The target is the CRISPR type III-B/RAMP module-associated protein Cmr5 from Campylobacterales.

Target sequence: MSKARIEKYIPEAIKVLNASFSDGIIPKAYNGYISSFGASIVQSGLKPTLALFENKNAQTKEDKSYLSKLILKILPNTQGESLLYYVLENQAKEELLKEEIIDIAIALKLSIRTFKLKD

Starting nanobody (VHH), numbered sequentially along the chain: QVQLVESGGGLVQPGGSLRLSCAASGFLLSDDLNIWVRQAPGKGPEWIAYINDEGDIYRDDSTKGRFTISRDNAKNTLYLQMTSLKPEDTALYYCARIDLGPDGDMYRGPGTQVTVSS

Every structure here is a prediction, and every effect on binding is computed from the modelled interface rather than measured.

The first step, N52R in the binder's CDR2, is predicted to weaken binding. N52 hydrogen bonds to target E7, and with arginine there the complex can no longer be modelled reliably. Arginine might seem a natural partner for a glutamate, but it may be too long for a gap that asparagine already spans. The starting design remains the baseline.

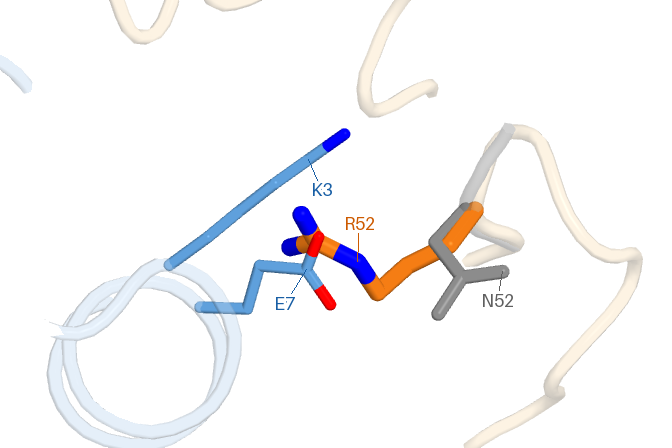
N52R laid onto the baseline pose near target K3 and E7, with the old side chain in gray, the new one in orange and target residues in blue. Dashes in these pictures mark polar contacts in a single prediction; the discussion ignores those that don't recur across predictions.

Next, L33V in CDR1 and M106Q in CDR3 are together computed to be unfavorable. In the baseline, L33 rests against target E7, and M106 against target R113 and T114. The variant has no dependable placement, so either the shorter side chain at 33 or the more polar one at 106 could be responsible.

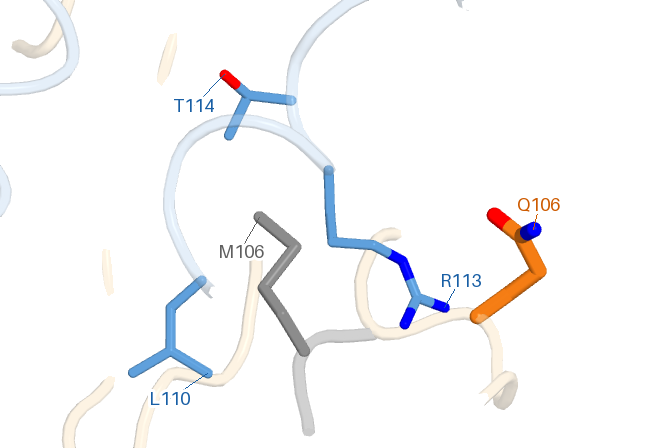
M106Q overlaid on the baseline pose, with target L110, R113 and T114.

Pairing N52S with D105E is predicted to be deleterious. The original residues make a hydrogen bond to target E7 and a salt bridge to target R113, respectively, and the variant's contacts are uncertain. Both mutations keep similar chemistry while changing reach, which suggests that length matters at one site or both.

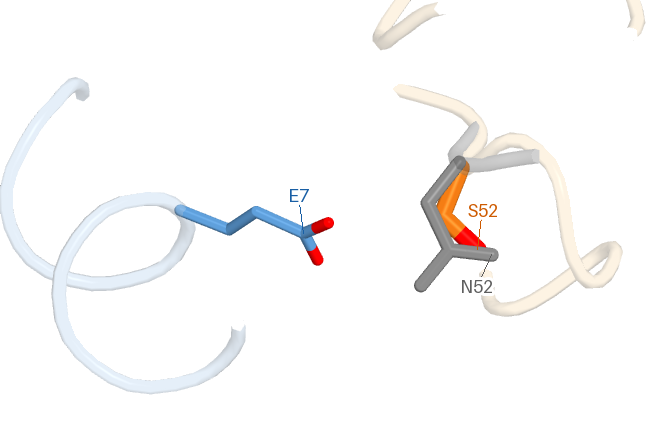
N52S overlaid on the baseline pose, beside target E7.

With D103S in CDR3, the nanobody is predicted to bind more weakly. D103 has no persistent contact with the target, and the variant cannot be placed with confidence, so the contacts do not explain the loss.

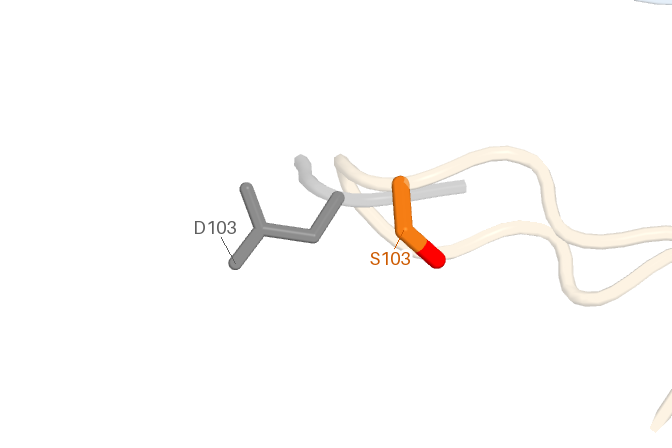
D103S, with no target residue near enough to draw.

M106L is computed to be favorable and becomes the baseline. Leucine lies against target R113 and T114 just as methionine does, and being less flexible, it may fill that space at a lower cost in conformational freedom. Elsewhere, the hydrogen bond to target N18 passes from the backbone of binder G44 to that of P45, and binder Y58 loses contact with target K8.

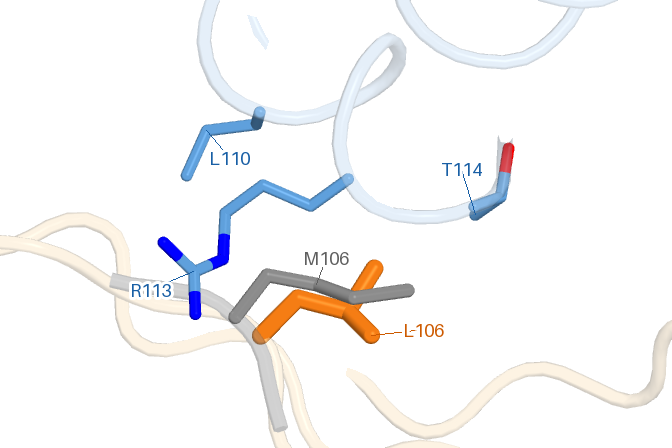
M106L with target L110, R113 and T114.

L106G is predicted to be strongly deleterious. Glycine removes the side chain that covers target R113 and T114, and no trustworthy pose remains. Lost nonpolar packing is the likely cause, perhaps compounded by a looser CDR3 backbone.

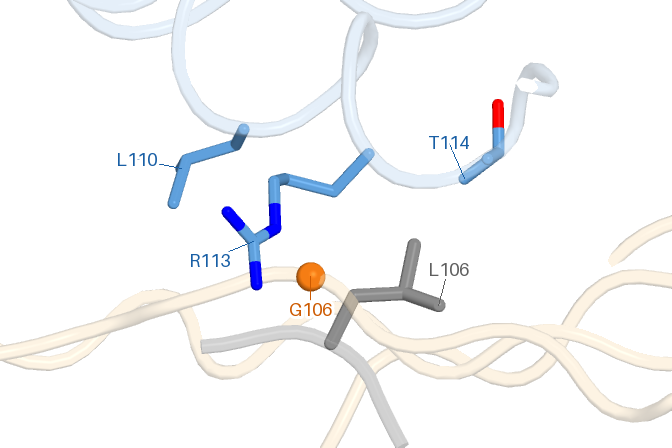
L106G with target L110, R113 and T114.

Proline at the same site, L106P, gives a variant predicted to bind much more weakly. Its orientation on the target is unresolved. Proline is nonpolar, but its ring restricts the backbone and probably cannot reach across target R113 and T114 as leucine does.

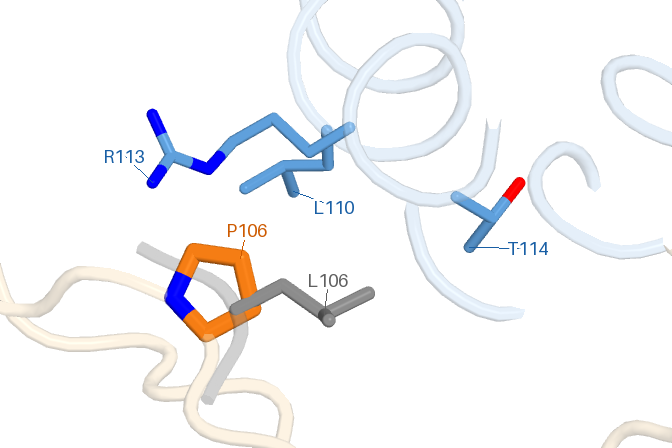
L106P laid onto the baseline pose, with target L110, R113 and T114.

One residue earlier, D105Y is computed to be highly unfavorable. Aspartate pairs with target R113, whereas the tyrosine variant yields no reliable complex. A bulky, uncharged ring cannot make that salt bridge, although this step alone does not separate lost charge from added size.

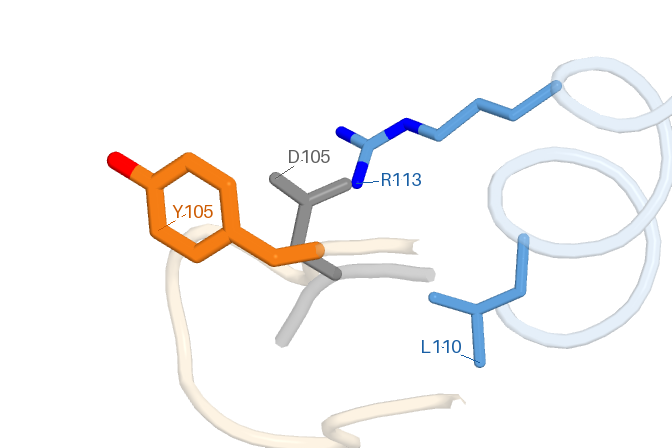
D105Y with target L110 and R113.

L106Q is predicted to weaken binding greatly, so the M106L design stays the baseline. Leucine's packing on target R113 and T114 gives way to an ill-defined interface. Glutamine is about as long as the methionine this site accepts, which points to its polar amide as the problem.

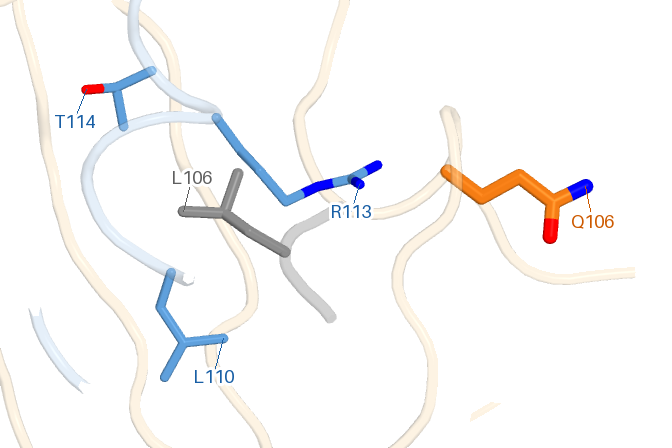
L106Q laid onto the baseline pose, with target L110, R113 and T114.

The CDR3 pair I98V and D99N is predicted to be beneficial, and both mutations are carried forward. In the baseline I98 touches target I10 and L110, and the smaller valine keeps both hydrophobic partners. D99 only grazes target L110, and N99 makes no lasting contact. A more comfortable fit at 98 or the removal of a charge near a nonpolar patch could account for the gain, but neither mutation is tested alone.

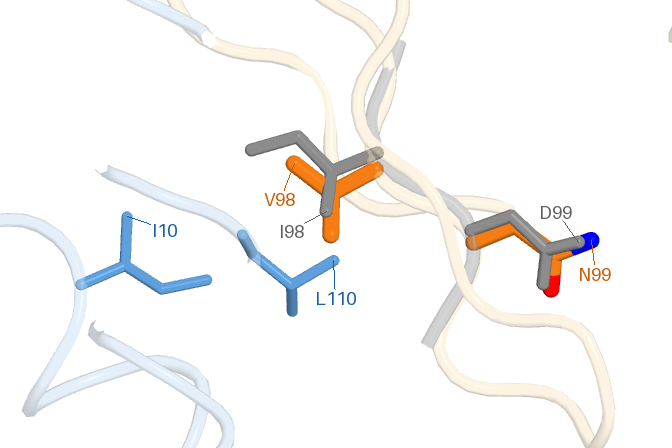
I98V and D99N with target I10 and L110.

Combining I35N in CDR1 with D53T in CDR2 is computed to be very unfavorable. I35 just brushes target I10, while D53 forms a salt bridge with target K3 despite sitting near the like charge of target E7. The variant's pose is too uncertain to read. Threonine gives up the ion pair, and asparagine puts a polar group near a hydrophobic surface, so either could contribute.

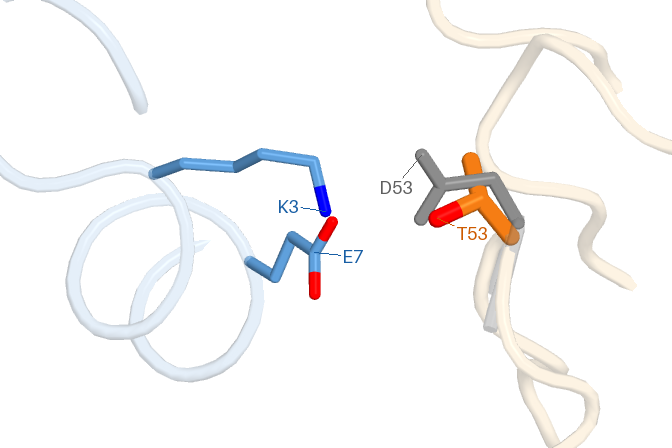
D53T overlaid on the baseline pose, with target K3 and E7.

The D105N variant is predicted to bind far more weakly. D105 both leans on target R113 and forms a salt bridge with it, whereas N105 makes only glancing contact with target L110 and R113. Binder L100 also loses its contact with target I6. Because asparagine is nearly the same size as aspartate, this is the clearest sign that the negative charge itself matters here.

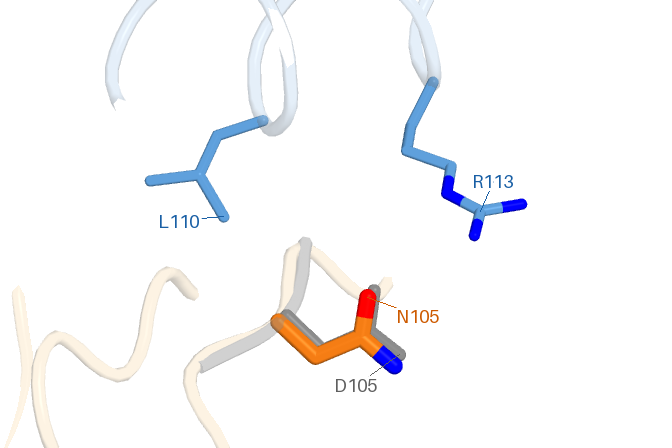
D105N with target L110 and R113.

L106I is predicted to be severely deleterious. In the current baseline, L106 sits against target L110, R113 and T114, and its backbone hydrogen bonds to R113. With isoleucine there is no convincing pose. As the two residues are isomers, hydrophobicity alone seems insufficient, and branching next to the backbone may spoil the fit.

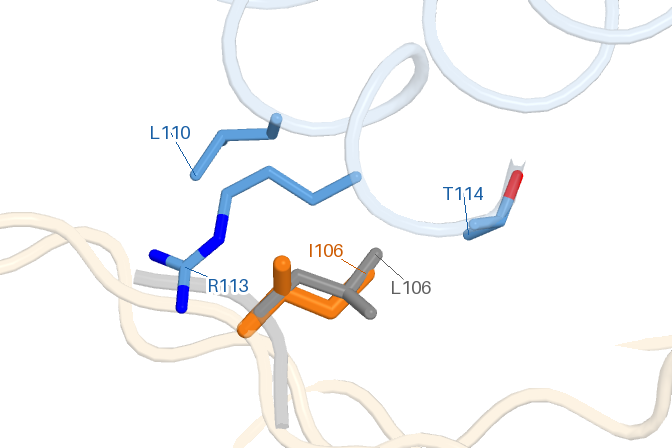
L106I with target L110, R113 and T114.

With Y58E in CDR2, the design is predicted to bind more tightly, and it becomes the baseline. Neither the tyrosine, at this stage, nor the glutamate holds a steady contact with the target. The one addition is indirect, as binder N52 now packs against target E7, so the contacts offer little explanation for the gain.

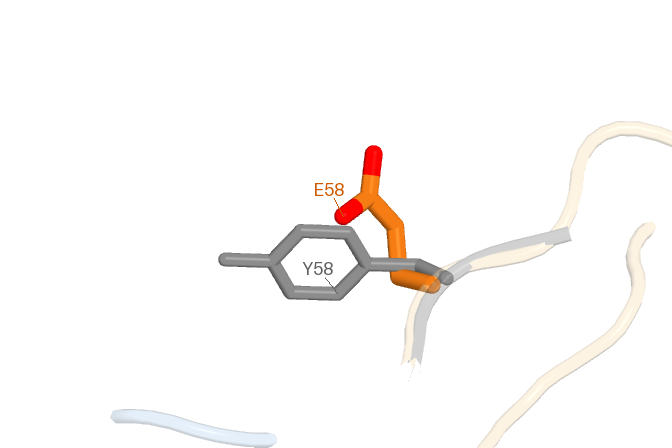
Y58E, with no target residue close enough to be shown.

Together, D105Y and L106K are computed to be unfavorable. The salt bridge to target R113 and the packing on target L110, R113 and T114 disappear, and neither new side chain finds a stable partner. The nanobody shifts, parting its P45 from target T114, W47 from target K15 and V98 from target I10. In the new pose, binder Y50 hydrogen bonds to the backbone of target E7, the N99 backbone bonds to target R113, and L100 meets the target's own I106. These contacts apparently do not repay the losses.

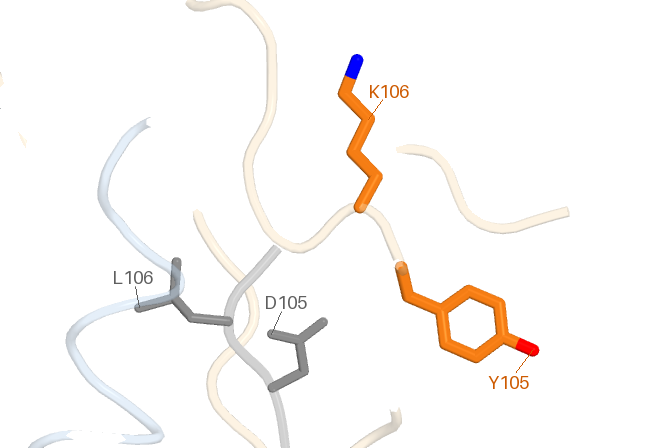
L106K and D105Y, with the old binder laid onto the new pose and no target residue near enough to draw.

Y50K in CDR2 is predicted to be neutral and is not kept. Tyrosine lies against target E7 and P11, while lysine retains only P11, and binder N52 stops packing on E7. The lysine makes no salt bridge with that glutamate, but its aliphatic stem may stand in for the ring against the proline.

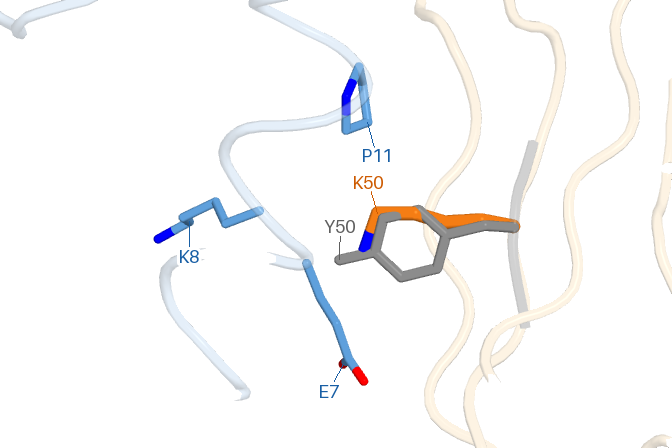
Y50K with target E7, K8 and P11.

For L100E in CDR3, the prediction is weaker binding. Leucine spans target K3, I6 and E7. Glutamate still touches K3 and E7 and even gains a salt bridge to K3, but it loses I6 and brings its negative charge close to E7. Repulsion and lost hydrophobic contact plausibly outweigh the new ion pair.

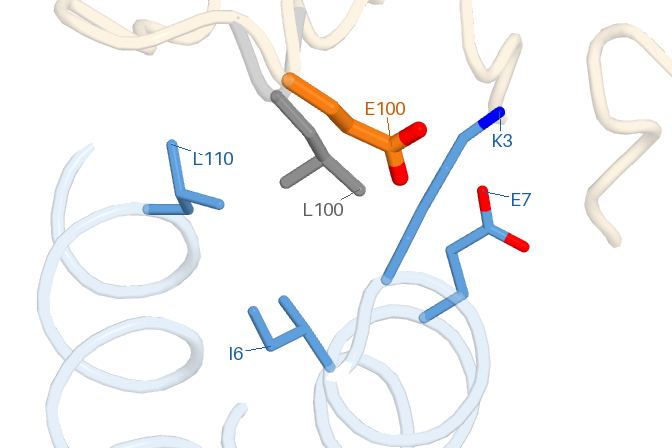
L100E with target K3, I6, E7 and L110.

Y50M leaves computed binding essentially unchanged, and the baseline keeps its tyrosine. Like lysine, methionine holds on to target P11, while the packing of binder residues 50 and 52 against target E7 is lost. An aromatic ring therefore seems dispensable here. Both results also cast doubt on N52's packing as the reason for the gain from Y58E.

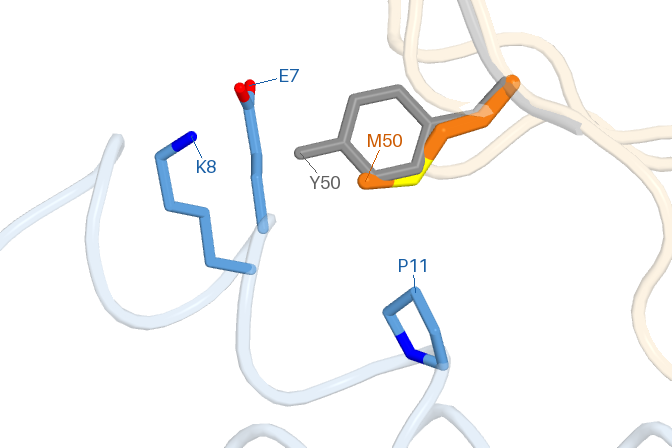
Y50M with target E7, K8 and P11.

The charge reversal E58R is predicted to be neutral, so E58 stays. Glutamate has no regular partner on the target, whereas arginine hydrogen bonds to the backbone of target K8. Since opposite charges fare alike, the earlier gain may come from replacing tyrosine with a flexible, hydrophilic residue more than from any particular charge.

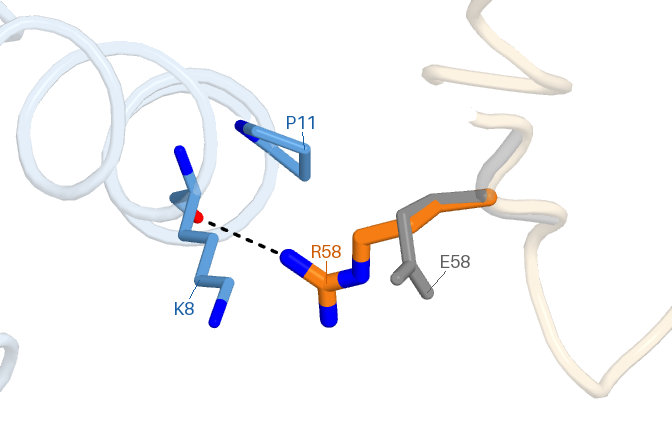
E58R with target K8 and P11.

The best design of the series carries Y58E, I98V, D99N and M106L. It is predicted to bind much more tightly than the start, and its interface is modelled with confidence.

Final sequence: QVQLVESGGGLVQPGGSLRLSCAASGFLLSDDLNIWVRQAPGKGPEWIAYINDEGDIERDDSTKGRFTISRDNAKNTLYLQMTSLKPEDTALYYCARVNLGPDGDLYRGPGTQVTVSS

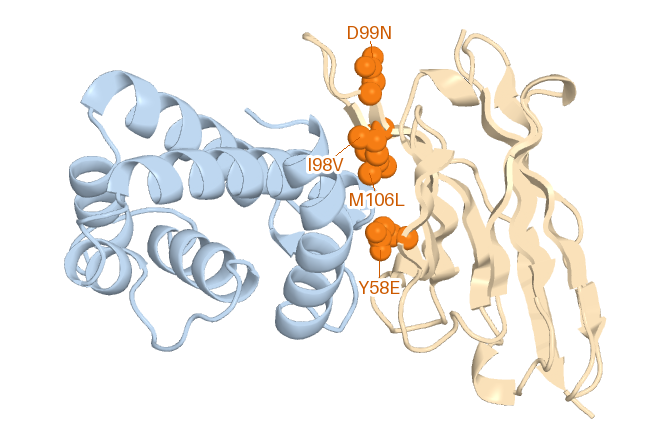
The whole final complex, with the target in pale blue, the binder in pale orange and the side chains that differ from the start as orange spheres.

Against this face of Cmr5, the predictions most clearly favor an acidic residue and a nonpolar one side by side in CDR3. Binder position 105 does best as aspartate, paired with target R113, and both uncharged replacements are very costly on their own. Position 106 does best as leucine, spread over target L110, R113 and T114. Methionine serves less well, and glycine, proline, glutamine and even isoleucine are to be avoided. Nearby, the favored design keeps nonpolar side chains at 98, against target I10 and L110, and at 100, against target K3, I6 and E7, where glutamate is disfavored despite its salt bridge.

In CDR2, the predictions favor asparagine over arginine at 52, facing target E7. They also support keeping D53 opposite target K3, though that residue is changed only in a double mutant. Positions 50 and 58 are more forgiving: tyrosine, lysine and methionine all serve against target P11, and 58 accepts either charge.

The framework completes the modelled interface, with G44 bonding to target S22, P45 meeting target N18, T114 and F115, W47 lying on target P11, I14 and K15, D60 pairing with target K15, and Y94 bonding to the backbone of target T114. These residues are never varied, so their individual worth is unknown. Overall, the predictions favor preserving the charge at 105 and the shape of the nonpolar contacts around it over adding new charged partners.